The starting design is a nanobody set against a GntR family transcriptional regulator from a Bacillota bacterium. Every structure and outcome here comes from computation, not measurement.

Target: MDIVLSSKSPLPIYKQIEECIKSDILSRKLKGDEPLPSIRQLASSLKISVITIKNAYEELEKDGFIYSCPGKGFYVCFFTEAQLRLYKKAIVKQTIENQMSYLRPMGISEEEIKDVFKNVK

Starting design: QVQLQESGGGLVQAGGSLRLSCAASGTTFGIGFSGWYRQAPGKERELVASIYGRTLTDYADSVKGRFTISRDNAKNTVYLQMNSLKPEDTAVYYCAVELAQRRESDPSKLYWGQGTQVTVSS

Folding the sequences together gives this model.
């Protein structure tokens, strides 16, 4: 599990943790039913508050990425390849639509945007 | 056994609002698909709104800006908030949900509600 926190990010720390774990699940670096570190272990490892980790884990649980077992801790939920593929497609669609909503009022043409995408590597 | 309980339909005047709910029992959501479909008399069933997880939403053009889909995984419930309703929104509304799977070999399956009538009078 690779958690990289950045002071340059506009996201709160708990959101950065949430996004890192979500990314590892979506890429299959963390597999279904794999245990996550305890809240205390991760807080100690990252040198941040227990409350920050608890918030990140709660958001991941609300989103359906992890589950808790009383007395045992937190685990990665299981996803089929089809579910992950469709979820990733939904991320791409929403991300592009959000950027287009930002760009359209500026008068940037769709042709200009397409030209930029042709050169993105 | 999985059961879906739809509610919130009814008769409303144009410009009004309704909130549809679809509660699942017997299992939980995951990051999978949830959606609301509608079928008007003489028309094919169409997808109105969809959501993956809690935040990845999509809408038919005819309802964008007026309808909002949401999902509460803790309550196993998907919602459709319908504002600024028009007579052309009159239809039977169906929820469809994909539930959490335990292993790759489990069959991918959508569960459908029984439908709830929405009637918008002019």
């Amino acid at each position: 599990m690779d958690i990289v926190l950045s002071s340059k990010s506009p996201l709160p720390i708990y959101k950065q943790i949430e996004e890192c774990i979500k990314s590892d699940i979506l890429s299959r670096k963390l597999k279904g039913d794999e245990p996550l570190p305890s809240i205390r272990q991760l807080a100690s490892s990252l040198k941040i508050s227990v409350i920050t980790i608890k918030n990140a884990y709660e958001e991941l649980e609300k989103d359906g990425f992890i589950y808790s077992c009383p007395g045992k801790g937190f685990y990665v939920c299981f996803f089929t390849e089809a579910q992950l593929r469709l979820y990733k497609k939904a991320i791409v669609k929403q991300t592009i639509e959000n950027q287009m909503s930002y760009l359209r009022p500026m008068g940037i043409s769709e042709e200009e945007i397409k030209d930029v995408f042709k050169n993105v590597k | 056994q999985v059961q879906l309980q739809e509610s919130g339909g009814g008769l409303v005047q144009a410009g009004g609002s309704l909130r549809l709910s679809c509660a699942a029992s017997g299992t939980t959501f995951g990051i999978g698909f949830s959606g609301w479909y509608r079928q008007a008399p003489g028309k094919e069933r169409e997808l109105v709104a969809s959501i993956y997880g809690r935040t990845l939403t999509d809408y038919a053009d005819s309802v964008k800006g007026r309808f909002t889909i949401s999902r509460d995984n803790a309550k196993n419930t998907v919602y459709l908030q319908m504002n600024s309703l028009k007579p052309e929104d009159t239809a039977v509304y169906y929820c469809a949900v994909e539930l959490a799977q335990r292993r790759e070999s489990d069959p991918s399956k959508l569960y459908w509600g029984q439908g709830t009538q929405v009637t918008v009078s002019s």

Residues are numbered sequentially along each chain. In CDR1, Ile31 rests against the target's Phe65, Phe79 and Tyr87. In CDR2, Tyr52 and Leu56 lie along the target helix bearing Tyr87 and Ala90, while Arg54 forms salt bridges with the target's Glu59 and Asp63, and Asp58 with its Lys93. CDR3 reaches the target's Thr80, Glu81 and Gln83. Each round is compared with the best design so far, called the working design.

Round 1. Does E104A, in CDR3, damage binding to the target?

Result: It doesn't; predicted binding is stable. Glu104 lies against the target's Thr80 and hydrogen-bonds to its Glu81 backbone, whereas alanine meets its Phe78. The binder's Gln101 and Arg102 gain contacts with the target's Phe78 and Tyr67, which may compensate. The working design keeps Glu104.

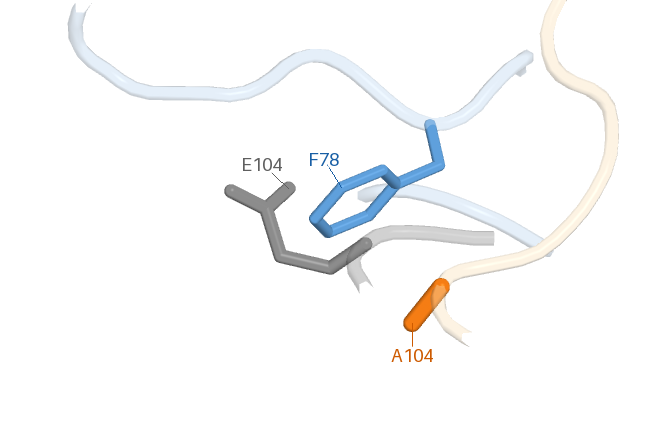
E104A beside the target's Phe78, with the old binder laid onto the new pose; the old side chain is gray, the new one orange and target residues blue. Only one of the repeated predictions is pictured each time, with dashes for its possible hydrogen bonds; a bond that most other predictions lack is treated as absent in the text.

Round 2. How would you describe the impact of G53W and L56Y, both in CDR2, on binding?

Result: Negative, by the prediction. Gly53 grazes the target's Asp63 and Tyr87, and Leu56 sits against its Tyr87, Ala90, Ile91 and Gln94. With both enlarged, no reliable pose emerges. Crowding is plausible, though neither edit can be singled out. Both are dropped.

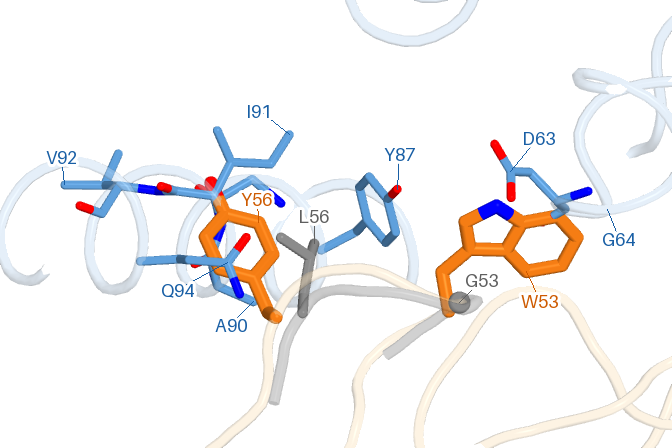
G53W and L56Y laid onto the earlier pose, near the target's Asp63, Tyr87, Ala90 and Gln94.

Round 3. True or false: relative to the working design, I31T in CDR1 would favor binding.

Result: False; it is predicted to disfavor binding strongly. Ile31 touches the target's aromatic patch of Phe65, Phe79 and Tyr87, and the threonine variant cannot be placed with confidence. A smaller, more polar side chain probably fits that patch poorly. Ile31 stays.

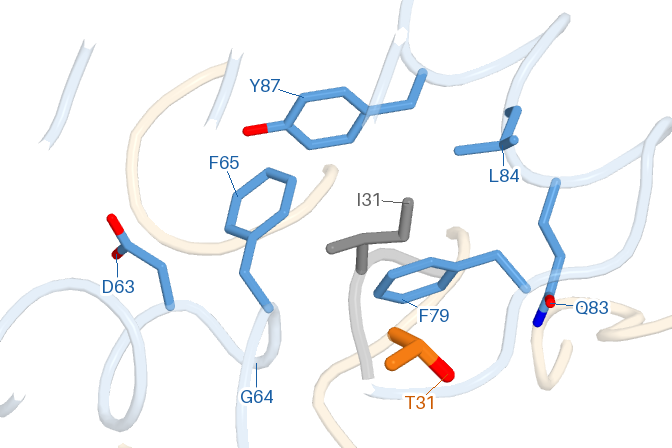
I31T laid onto the earlier pose, near the target's Phe65, Phe79 and Tyr87.

Round 4. A quick check on D58N, in CDR2: gain, loss or wash?

Result: A predicted wash. Asp58 pairs with the target's Lys93 but also sits near its negative Glu97. Neutral asparagine only brushes Lys93, so the lost attraction and the relieved repulsion may cancel. The edit is not kept.

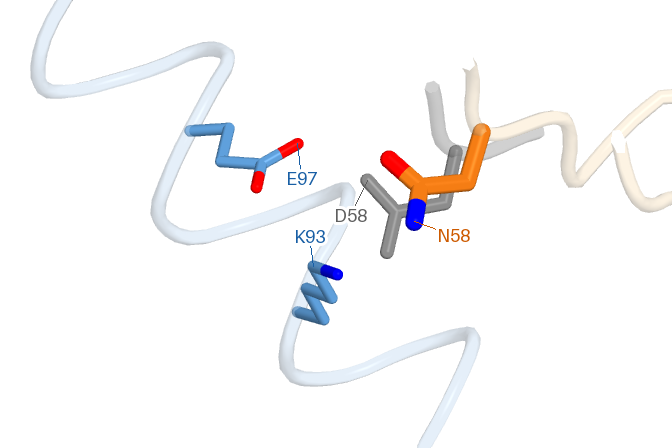
D58N with the target's Lys93 and Glu97.

Round 5. Does I31L, in CDR1, cost us anything in binding?

Result: Yes, a great deal of predicted binding is lost. Isoleucine's contacts with the target's Phe65, Phe79 and Tyr87 again give way to an uncertain pose. Leucine is as large and as hydrophobic but branches differently, so together with threonine it suggests that exact shape matters. Ile31 stays.

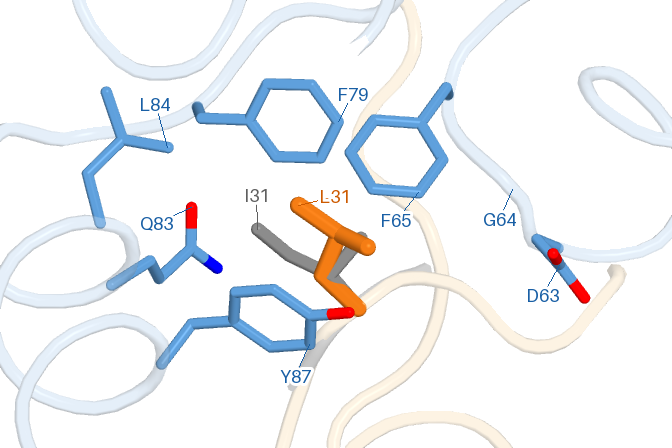
I31L with the target's Phe65, Phe79 and Tyr87.

Round 6. If you tried F29R in CDR1, what would you anticipate for binding?

Result: A predicted improvement. Neither phenylalanine nor arginine holds a steady contact with the target, so the effect appears indirect. The pose shifts: Ile31 leaves the aromatic patch and forms a backbone-to-backbone hydrogen bond with the target's Lys62. Arg54 gains a salt bridge to the target's Glu18, while also nearing its positive Lys15. The contacts do not explain the shift itself. F29R enters the working design.

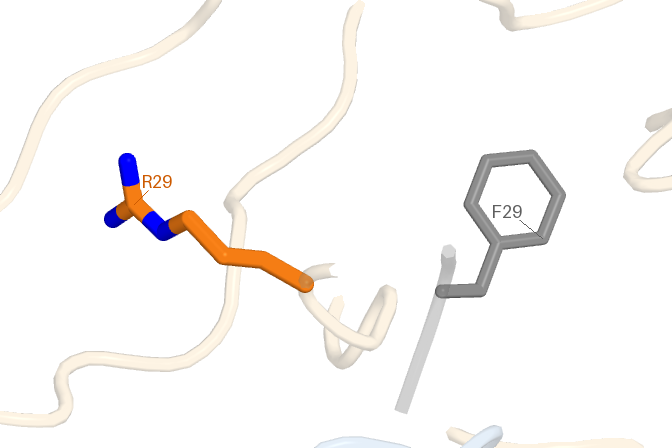
F29R, with the old binder laid onto the new pose and no target residue close enough to draw.

Round 7. Assess whether G30L and G32D, both in CDR1, damage binding.

Result: They do; modelled binding suffers badly. Gly30 skims the target's Glu61, Lys62 and Gly64, and Gly32 its Asp63. The variant finds no dependable pose. Leucine could crowd the loop, or aspartate could be repelled by the target's Asp63, but the effects cannot be separated. Neither edit is kept.

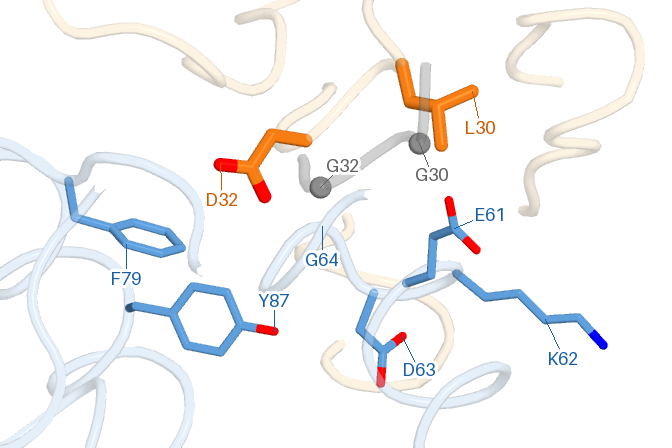
G30L and G32D near the target's Glu61, Lys62, Asp63 and Gly64.

Round 8. What impact does Y52F, in CDR2, have on binding?

Result: Strongly negative, according to the prediction. Tyr52 rests on the target's Tyr87, whereas phenylalanine contacts its Phe65 and Phe79. The binder's Gln101 also loses a hydrogen bond to the target's Gln83. The hydroxyl may help position the ring, though no specific bond accounts for this. Tyr52 stays.

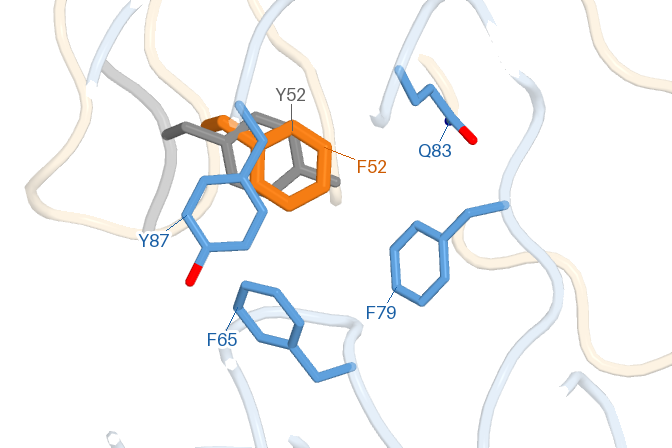
Y52F with the target's Phe65, Phe79, Gln83 and Tyr87.

Round 9. True or false: G32F in CDR1, together with A100P in CDR3, would favor binding.

Result: True, as modelled. Where glycine only grazes the target's Asp63, Phe32 settles against its Phe65, Phe79 and Tyr87, the patch vacated by Ile31. Pro100 keeps alanine's contact with the target's Gly64 and adds Cys77. The added nonpolar contact probably outweighs the loss of Arg54's bridge to the target's Glu18 and of the Gln101 hydrogen bond. Neither edit can claim the gain alone, and both join the working design.

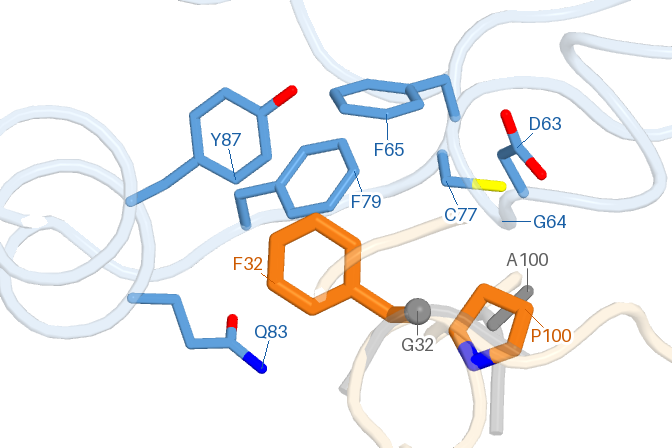
G32F and A100P with the target's Gly64, Phe65, Cys77, Phe79 and Tyr87.

Round 10. Is Y52Q, in CDR2, a gain, a loss or a wash?

Result: A predicted loss. Tyr52 now spans the target's Tyr87 and Ala90, but glutamine reaches only Tyr87. A flexible amide seems a poor substitute for the phenol ring along this helix. The edit is dropped.

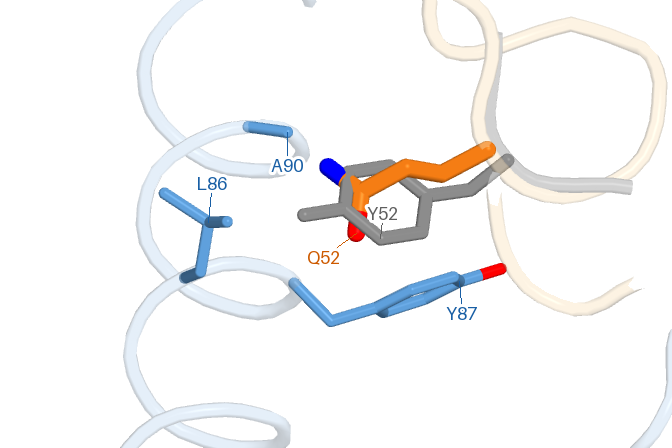
Y52Q with the target's Leu86, Tyr87 and Ala90.

Round 11. Is there any cost to binding from F32I, in CDR1?

Result: Yes, a large predicted one. Isoleucine keeps phenylalanine's contacts with the target's Phe65 and Phe79 but loses Tyr87. Arg54 regains its bridge to the target's Glu18 without rescuing the design. The broad ring likely covers the patch better than a compact, branched side chain. Phe32 stays.

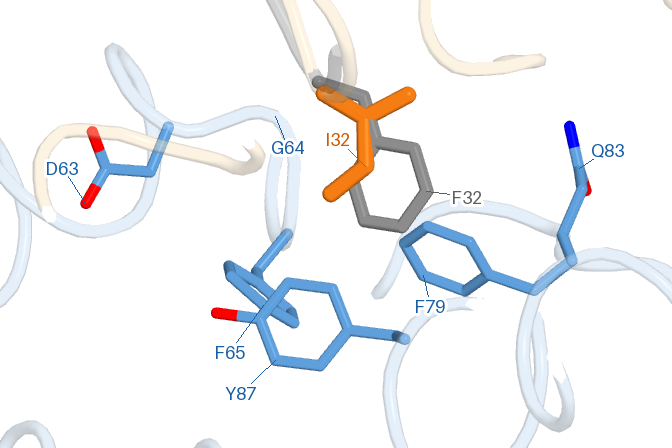
F32I with the target's Phe65, Phe79 and Tyr87.

Round 12. What would you anticipate from trying Y59F in CDR2?

Result: Essentially no change in predicted binding. Either ring makes only glancing contact with the target's Lys93, so the hydroxyl appears to matter little at this edge of the interface. The working design keeps Tyr59.

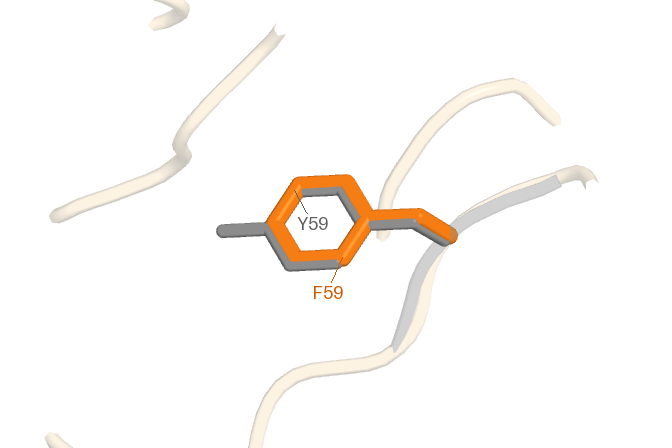
Y59F, with no target residue close enough to draw.

Round 13. Do F32L in CDR1 and R102K in CDR3 damage binding?

Result: They do; computed binding suffers. Leucine touches the target's Phe79, Gln83 and Tyr87 but gives up Phe65. Lysine keeps arginine's charge and its contact with the target's Tyr67. Incomplete coverage of the aromatic patch would agree with round 11, though R102K may contribute. Both edits are dropped.

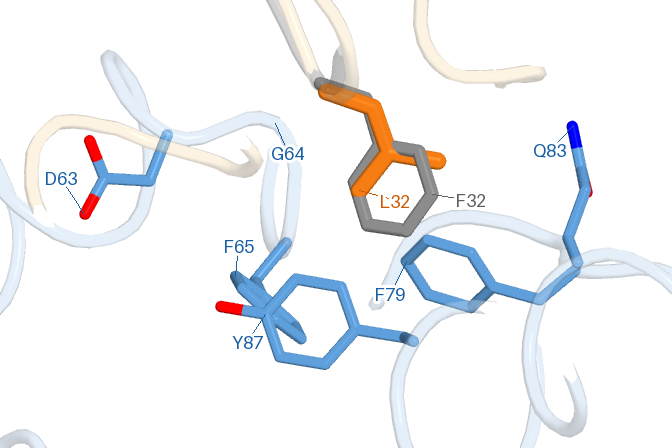
F32L with the target's Phe65, Phe79, Gln83 and Tyr87.

Round 14. How would you describe the effect of Y52V, in CDR2, on binding?

Result: Very negative, most likely, going by the prediction. Short valine retains the target's Tyr87 but loses Ala90, and the binder's Ser108 loses its hydrogen bond to the target's Gln83. With phenylalanine and glutamine also falling short, the position seems to need tyrosine's ring and hydroxyl together. Tyr52 stays.

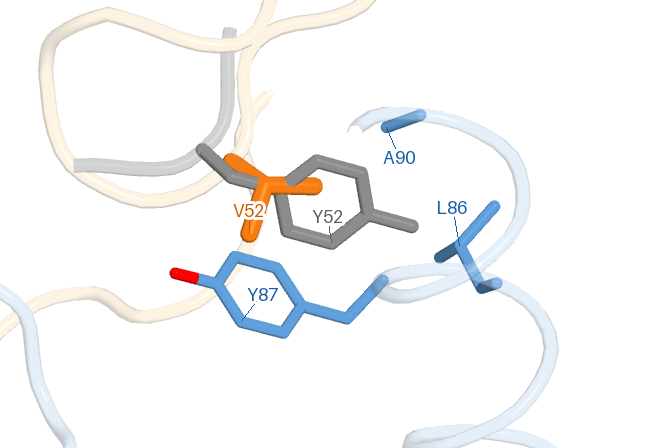
Y52V with the target's Leu86, Tyr87 and Ala90.

Round 15. True or false: compared with the working design, E98L in CDR3 would favor binding.

Result: True, in the prediction. Leucine trades glutamate's hydrogen bond to the target's Gln83 for nonpolar contact with the same residue. Pro100 also reaches the target's Phe79, while Glu104 leaves its Phe78. An uncharged side chain may be easier to bury beside this hydrophobic surface. E98L is carried forward.

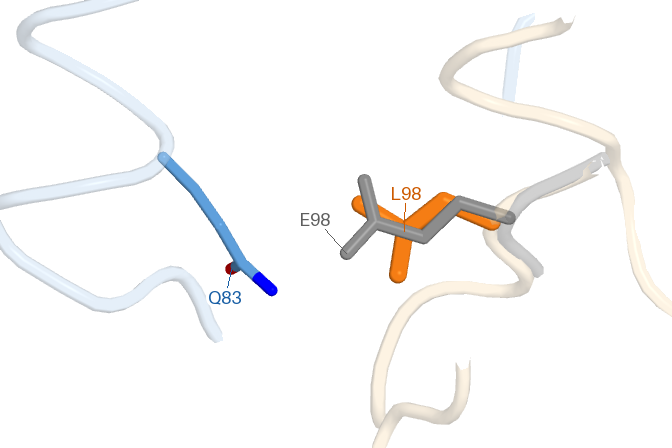
E98L with the target's Gln83.

Round 16. Gain, loss or wash for I31E, in CDR1?

Result: A large predicted loss. Ile31's backbone hydrogen bond to the target's Lys62 disappears, and glutamate merely brushes Lys62 and Asp63. The binder's Asn73 also loses its hydrogen bond to the target's Asp63. As with the earlier replacements, isoleucine's shape may be what seats the loop, and here charge repulsion could add to the harm. Ile31 stays.

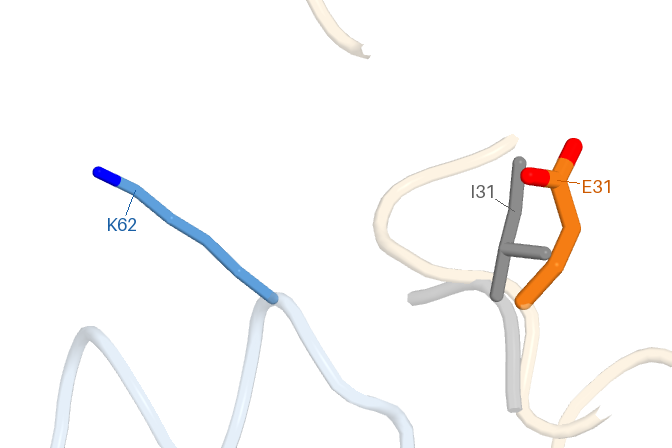
I31E with the target's Lys62.

Round 17. Do L56F in CDR2 and S108E in CDR3 cost us any binding?

Result: No cost; predicted binding holds. Phenylalanine covers the same target residues as leucine: Tyr87, Ala90, Ile91 and Gln94. Glu108 swaps serine's hydrogen bond to the target's Gln83 for one to its Thr80, and lies against both. These look like even exchanges, although opposing effects could be hidden. Neither edit is kept.

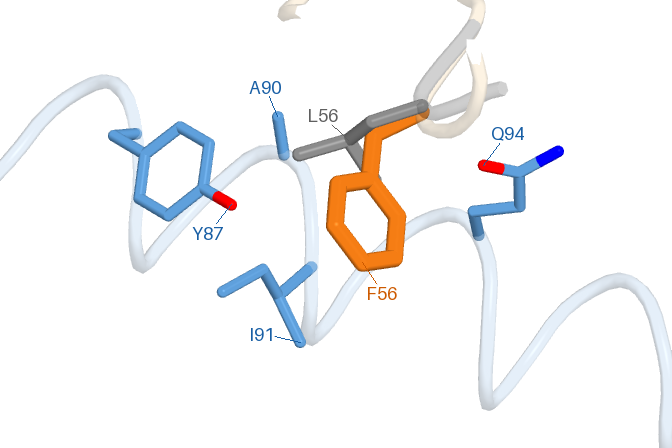
L56F with the target's Tyr87, Ala90, Ile91 and Gln94.

Round 18. If you tried R103H in CDR3, what outcome would you expect?

Result: Practically no predicted change. Arginine skims the target's Tyr67 and Phe78, and histidine does likewise while also grazing its Asp33. Such light contact probably leaves little to gain or lose. Arg103 stays.

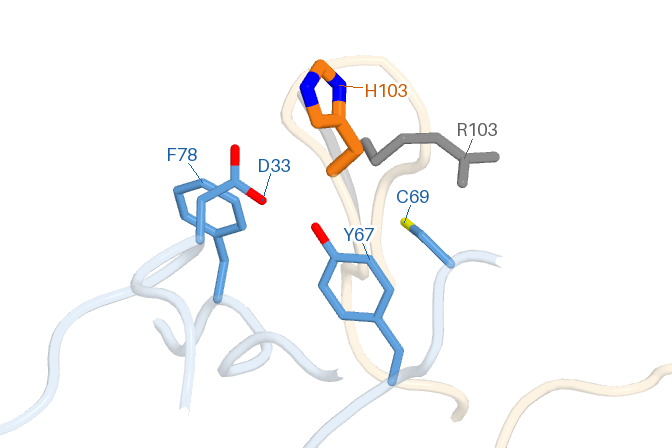
R103H with the target's Asp33, Tyr67 and Phe78.

The best design overall is the one from round 15, carrying F29R, G32F, E98L and A100P. Its predicted binding is far better than that of the starting design, and its interface is modelled with confidence.

Final design: QVQLQESGGGLVQAGGSLRLSCAASGTTRGIFFSGWYRQAPGKERELVASIYGRTLTDYADSVKGRFTISRDNAKNTVYLQMNSLKPEDTAVYYCAVLLPQRRESDPSKLYWGQGTQVTVSS

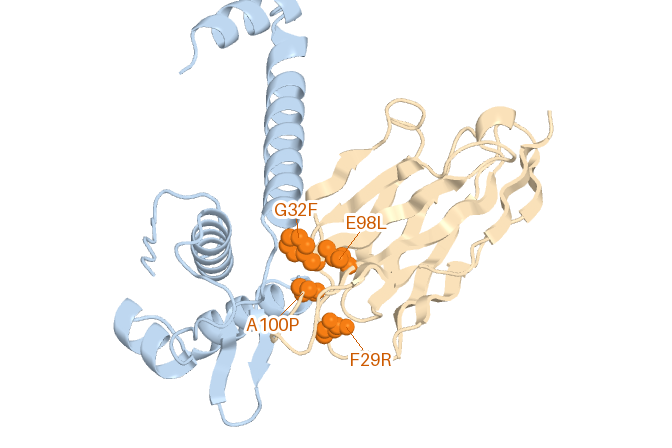
The whole final complex, with the target pale blue, the binder pale orange and side chains that differ from the start as orange spheres.

The predictions favor a binder that covers the target's Phe65, Phe79 and Tyr87 with an aromatic ring, here Phe32. Along the target helix from Tyr87 to Gln94, they favor tyrosine at binder position 52 and a hydrophobic side chain at 56. Isoleucine is preferred at 31, where the backbone bonds to the target's Lys62, and arginine over phenylalanine at 29, apparently through the pose. In CDR3, leucine at 98 suits the target's Gln83, and Pro100, tested only alongside Phe32, lies against its Gly64, Cys77 and Phe79.

Polar contacts surround this core. The binder's Arg54 pairs with the target's Glu18, Glu59 and Asp63, and its Gln101 and Arg102 hydrogen-bond to the target's Phe78 and Tyr67. Binder positions 58, 59, 103 and 104 tolerate the edits tried without a predicted gain.

The predictions argue against replacing Ile31 or Tyr52, even with close relatives, and against trading the ring at 32 for an aliphatic side chain. They also disfavor bulky aromatics at 53 and 56 together, and leucine at 30 combined with aspartate at 32.